# Reading a nanobody interface, replacement by replacement

The starting design is a 116-residue nanobody modelled against the nickel-type superoxide dismutase maturation protease of Streptomyces.

Target sequence: MRERRVRPVYAVEVTGPSMVPTLYEGDRLFVRNVNGPADVREGDVVVLRHPLQQDLLIVKRAVERREGGWWVLADNPFGPIADSSVFGTVPDELVLARALVRFRPPRELQRSVAGVLSWAASCVRPLSADRSFSRRLRAR

Starting nanobody: QLQLVESGGGLVQAGGSLRLSCTASGSAYAMGWFRQGPGKEREFVAVIFSSGGYTYYVDSVKGRFTISRDNAKNTLYLQMNSLKSEDTAVYYCAVTLRNLRPQKYWGKGTRVTVSS

The two are predicted to dock like this:
Amino acid sequence: MRERRVRPVYAVEVTGPSMVPTLYEGDRLFVRNVNGPADVREGDVVVLRHPLQQDLLIVKRAVERREGGWWVLADNPFGPIADSSVFGTVPDELVLARALVRFRPPRELQRSVAGVLSWAASCVRPLSADRSFSRRLRAR
Amino acid sequence: QLQLVESGGGLVQAGGSLRLSCTASGSAYAMGWFRQGPGKEREFVAVIFSSGGYTYYVDSVKGRFTISRDNAKNTLYLQMNSLKSEDTAVYYCAVTLRNLRPQKYWGKGTRVTVSS
């Protein structure tokens, strides 16, 4: 039996507009550190160090595997955006964590049942292929 | 052919309203508005996404501008209320057709002048 070790999940707060509409400022992003390049797949949302300002952590979507790293893009095409179209391929060592879910805290609460139900239905969203893994495991 | 044509610009007094339109063919991932004021760089104003109708606005226009889309007419709108002199600019429509390799298509612009 191969025992799969569980790595801690932790939260970071989203700032800036680059991942709209997937993530808005103030969202909480629940992430797990990556141990190596196999932990990241195409379409994952990742936390990484900015290649040109490595004390800055940014969130982007890993869209294409390149030699030694990832081509990452913002989901928002319309803001001032620093992604691989500006700084190129992000080396694997700068990709720190993979996002699993986002939680959107409530804003001003409306006093309607519909408003509460709409928030509750949308406050948590998965951001990785982990749920697609469970569907593939059923097909084995 | 994909062409973007803005309309609805003009001269308006401060506190007034205008509605800009932009017609584009084909499906889009996101549609939005930018503006360029006199002697300034082009700046983002607002975006609407095809999926879910999500929107996002630059802070200076929140609560005053509303972006919307008529899918049957493939027309993007910007309702601009409570206009201020700093809103004076050429307004550009922009469209991207894909979410992961975005190439933006630009209109020619429509001028909005807000007089005091």

Numbering runs sequentially along each chain and follows no antibody scheme. All structures and binding effects here come from computation, not experiment.

The nanobody sits mainly on two target loops. Its A30, F34, F44, V47, A94, T96 and K104 surround target F78, while its F49, Y54, T55 and Y56 meet the loop carrying target P17, V20, P21 and Y24. Each step modifies the running best, initially this design.

## Step 1: A30L and V95N

Binder A30 rests against target F78, which binder V95 only grazes. What happens with a larger leucine at 30 and a polar asparagine at 95?

Result: Predicted affinity decreases, and the pair is dropped. No reliable pose emerges. Leucine may crowd F78, or asparagine may unsettle the nanobody's fold, but their effects cannot be separated.

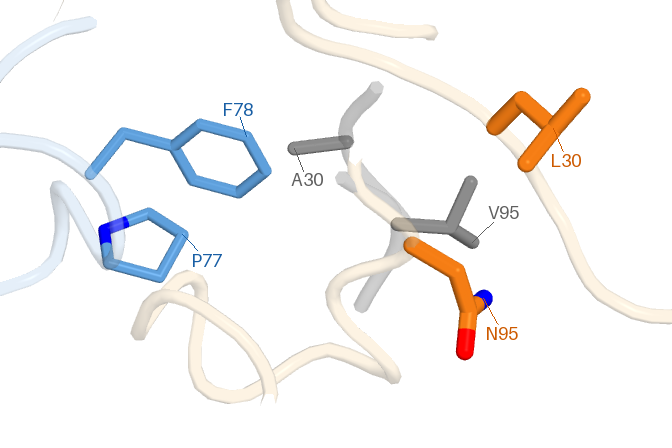
A30L and V95N are laid onto the earlier pose near target P77 and F78, with old side chains gray, new ones orange and target residues blue. These views use one predicted model apiece and draw its polar contacts as dashes; the text goes by what most predictions agree on, which may be fewer bonds.

## Step 2: F49L

Binder F49 spans both loops, touching target V20, P21, N76 and P77. How does leucine fare here?

Result: The calculation disfavors it and cannot place the binder with confidence. Leucine is also hydrophobic, but probably lacks the broad face needed to bridge the loops. F49 stays.

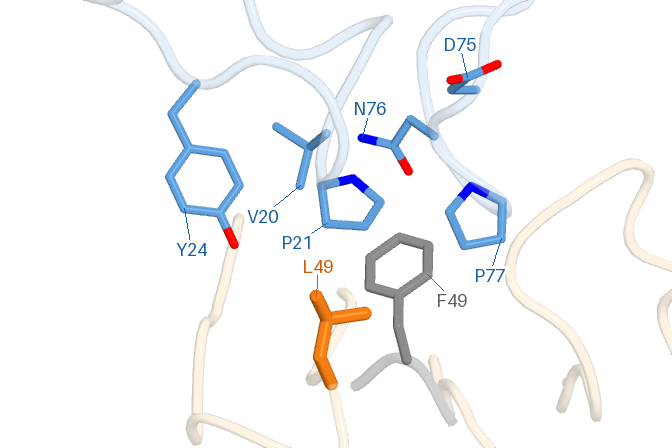
F49L is shown with target V20, P21, N76 and P77.

## Step 3: Y56L

Binder Y56 lies against target P17 and V20. What follows when its ring gives way to leucine?

Result: This variant is expected to be a weaker binder and is set aside. Its pose is uncertain, but a flat ring may cover the proline and valine better than a branched chain.

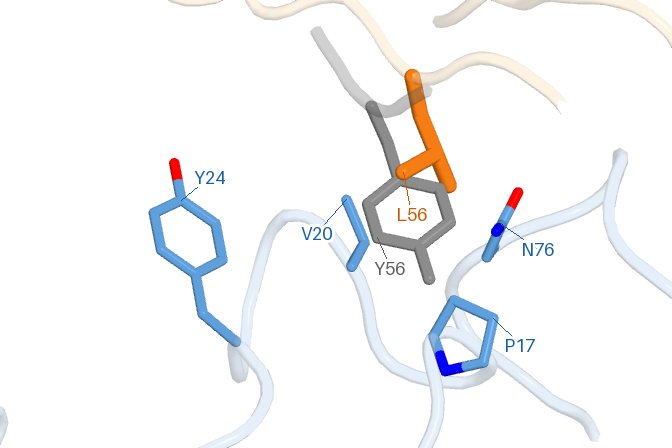
Y56L appears beside target P17, V20 and Y24.

## Step 4: Y56W

What if the same tyrosine, over target P17 and V20, becomes the larger aromatic tryptophan?

Result: Predicted affinity is lower, with no dependable pose, so Y56 remains. Together with the leucine variant, this suggests that tyrosine's particular shape or hydroxyl matters beyond hydrophobic surface.

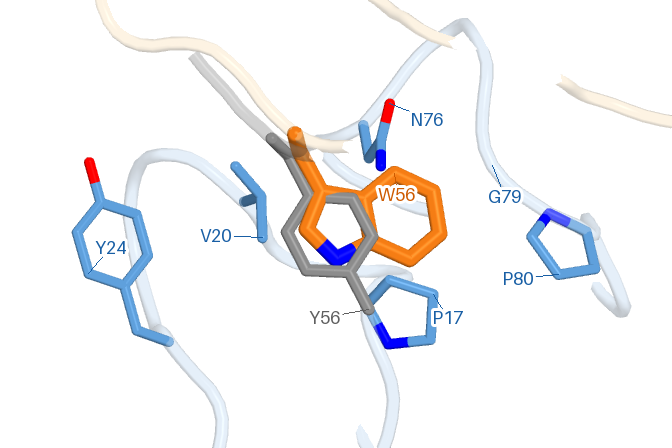
Y56W is drawn among target P17, V20, Y24 and N76.

## Step 5: A94M

Binder A94 offers a single methyl group to target F78. How does a long, flexible methionine compare?

Result: The modelled interface deteriorates, and alanine is retained. The binder finds no convincing placement, possibly because methionine takes up space that the target's ring needs.

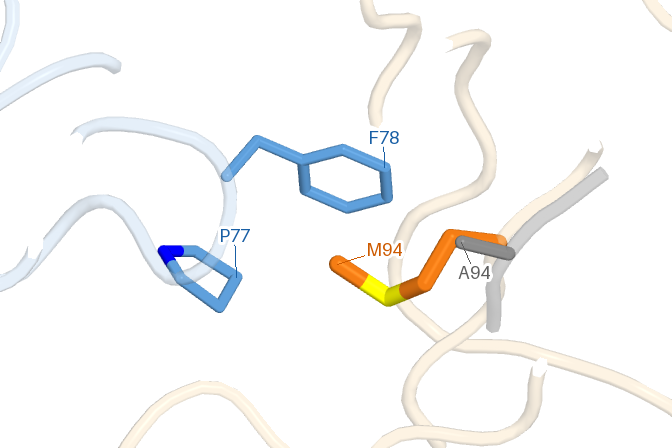
A94M is shown near target P77 and F78.

## Step 6: S51V

Binder S51 has no lasting contact with the target. What does a nonpolar, branched valine do there?

Result: Predicted affinity increases, and S51V joins the running best. Valine makes no steady contact either. Elsewhere, binder L100 gains target R61, while binder T96 loses target F78. The contacts do not clearly explain the gain, though valine might influence the shape of its loop.

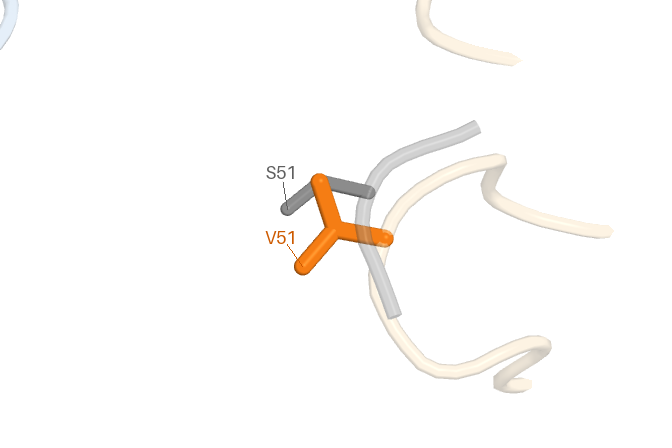
S51V is shown with no target residue close enough to draw.

## Step 7: V47I and K104Y

Binder V47 touches target F78, and binder K104 hydrogen-bonds to the backbone of target P77. What comes of isoleucine at 47 with tyrosine at 104?

Result: The pair is strongly disfavored by the calculation and is discarded. No trustworthy pose forms. Crowding at F78 or loss of lysine's hydrogen bond could be responsible, but neither replacement is tested alone.

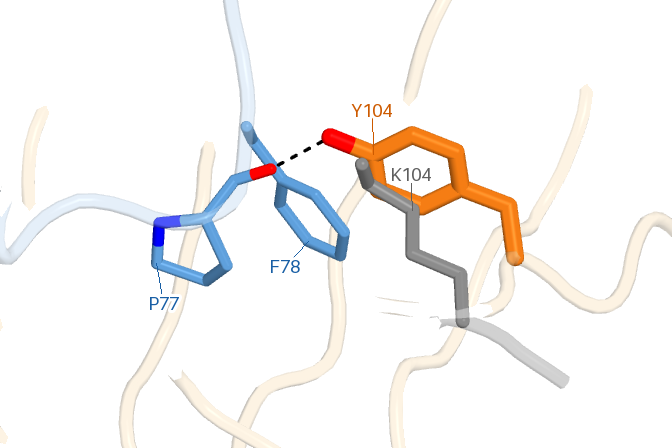
K104Y appears with target P77 and F78.

## Step 8: A94V and T96V

Binder A94 contacts target F78, while binder T96 now touches only target P77. What if both become valine?

Result: The modelled interface improves, and both are carried forward. V94 touches F78, and V96 reaches P77 and F78. Binder L100 trades target R61 for R138, and binder F49 loses P77.

Valine adds compact bulk at 94, without methionine's length, and exchanges a hydroxyl for a methyl at 96. This plausibly gives F78 a snugger nonpolar pocket, although the credit belongs to the pair.

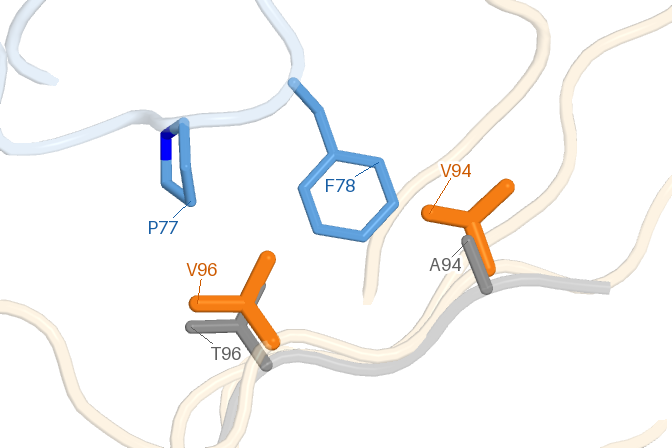
A94V and T96V are drawn beside target P77 and F78.

## Step 9: Y29F

Binder Y29 hydrogen-bonds to the backbone of target D75 and leans on target P77 and L137. What is the effect of removing its hydroxyl?

Result: Predicted affinity is much lower, so Y29 stays. The pose shifts, and F29 touches target P21 and P77 without the hydrogen bond. Binder F49 regains target P77 but loses N76, and binder L100 loses target V63 and R138. The hydroxyl probably helps set the whole nanobody's orientation.

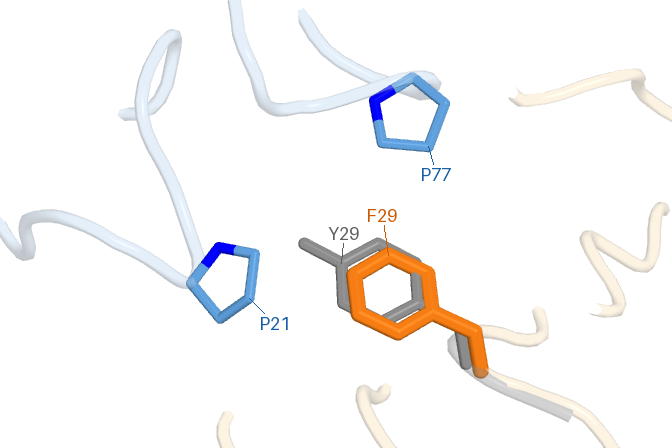
Y29F is shown near target P21 and P77, with the old binder laid onto the new pose.

## Step 10: V96Y

Binder V96 sits against target P77 and F78. How does an aromatic tyrosine fare beside those rings?

Result: Predicted affinity decreases sharply, and V96 is kept. Tyrosine touches the same two residues, but the binder moves and its L100 loses target V63. The larger side chain seems to fit only by displacing the nanobody.

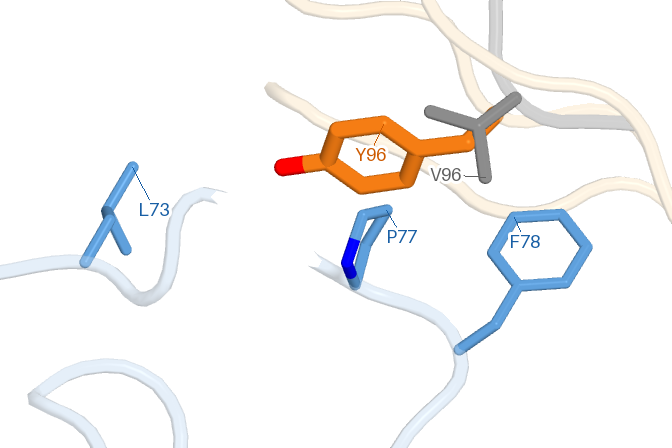
V96Y appears with target L73, P77 and F78.

## Step 11: V47W and V96L

Binder V47 and V96 both meet target F78, and V96 also meets target P77. What happens when they grow to tryptophan and leucine?

Result: The variant is expected to be a far weaker binder, and both valines remain. Its placement is unresolved. An overfilled pocket is a reasonable inference, though either replacement could be responsible.

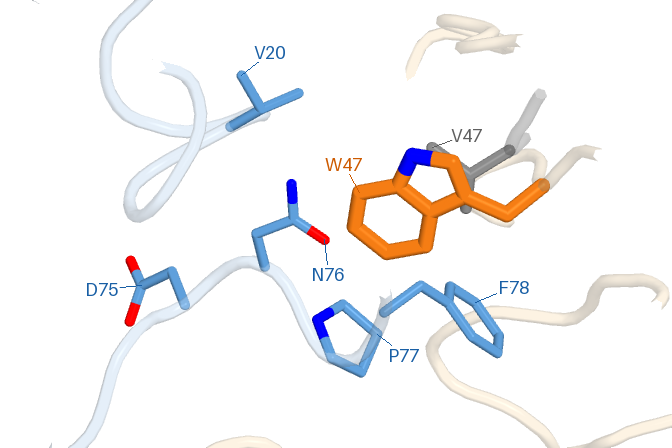
V47W is drawn with target V20, N76, P77 and F78.

## Step 12: S50R and L97I

Neither binder S50 nor binder L97 consistently touches the target. What do a positively charged arginine and an isoleucine bring?

Result: Predicted affinity is essentially unchanged, and the pair is not adopted. Neither new side chain forms a steady contact, which may be why so little changes.

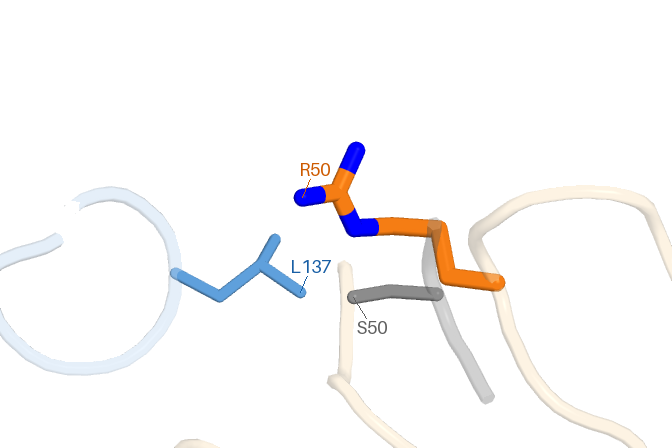
S50R is shown with target L137.

## Step 13: N99Y

Binder N99 hydrogen-bonds to target S134 and touches target L137. How does tyrosine compare with this small amide?

Result: Predicted affinity is much higher, and N99Y enters the running best. Y99 contacts target R61, V63, L73, A74, D75 and L137, and hydrogen-bonds to D75 in place of S134. Binder R98 also gains target R140. Tyrosine probably suits this mixed patch because its ring covers nonpolar side chains while its hydroxyl can reach a polar partner.

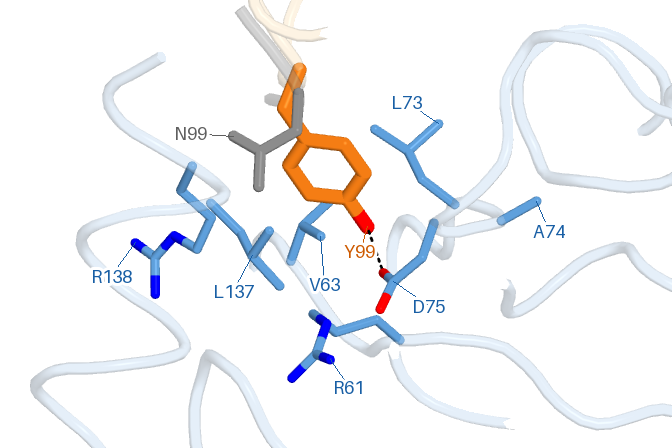
N99Y appears among target R61, V63, L73, A74, D75 and L137.

## Step 14: Y54V

Binder Y54 rests on target P21. What happens when a compact valine takes its place?

Result: The replacement is disfavored by the calculation and left out. Valine still touches P21, so the contacts alone do not explain the decline.

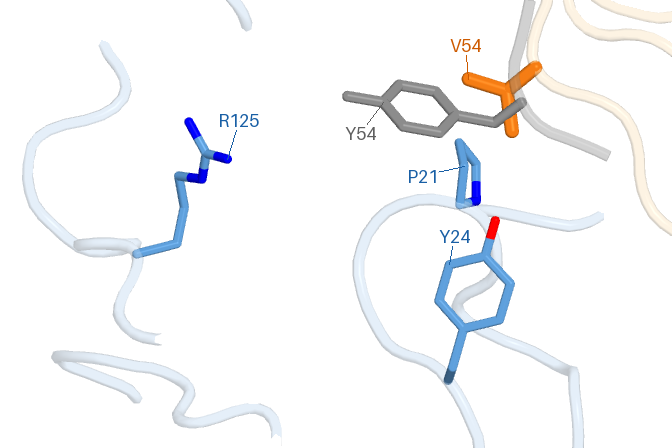
Y54V is drawn near target P21, Y24 and R125.

## Step 15: Y54S

What if that tyrosine on target P21 instead becomes a small, polar serine?

Result: Predicted affinity holds about level, and the running best keeps Y54. Serine also touches P21, so the ring appears dispensable. Valine's drawback may therefore lie in its branching next to the backbone or its lack of a hydroxyl.

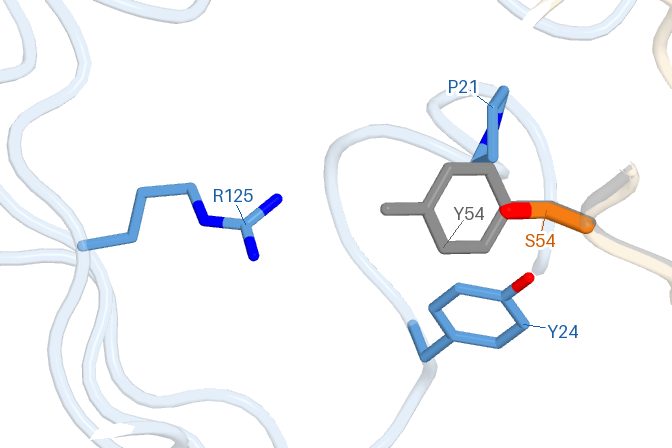
Y54S is shown near target P21, Y24 and R125.

## What this target wants

The overall best design carries S51V, A94V, T96V and N99Y. Its interface is modelled with confidence, and its predicted affinity is much higher than that of the start.

Final nanobody: QLQLVESGGGLVQAGGSLRLSCTASGSAYAMGWFRQGPGKEREFVAVIFSVGGYTYYVDSVKGRFTISRDNAKNTLYLQMNSLKSEDTAVYYCVVVLRYLRPQKYWGKGTRVTVSS

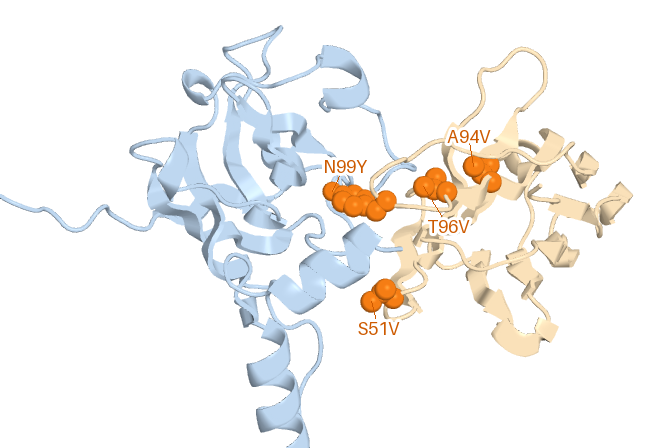
The final complex shows the target in pale blue, the binder in pale orange and side chains that differ from the start as orange spheres.

The predictions favor a close-fitting nonpolar pocket around target F78, built from binder F34 and F44 and the compact A30, V47, V94 and V96. They also favor specific aromatic residues on the binder: F49 bridging the two loops, Y56 over target P17 and V20, and Y29 and Y99 each combining packing with a hydrogen bond to target D75.

Binder T55 and K104 keep their hydrogen bonds to target Y24 and P77, although no step isolates their value. Valine is preferred to serine at binder position 51, apparently for an indirect reason, while position 54 accepts tyrosine or serine better than valine.

The calculations argue against removing the hydroxyl of binder Y29, exchanging the rings at 49 or 56 for leucine, enlarging 56 to tryptophan, or putting long or bulky side chains into the pocket that holds target F78.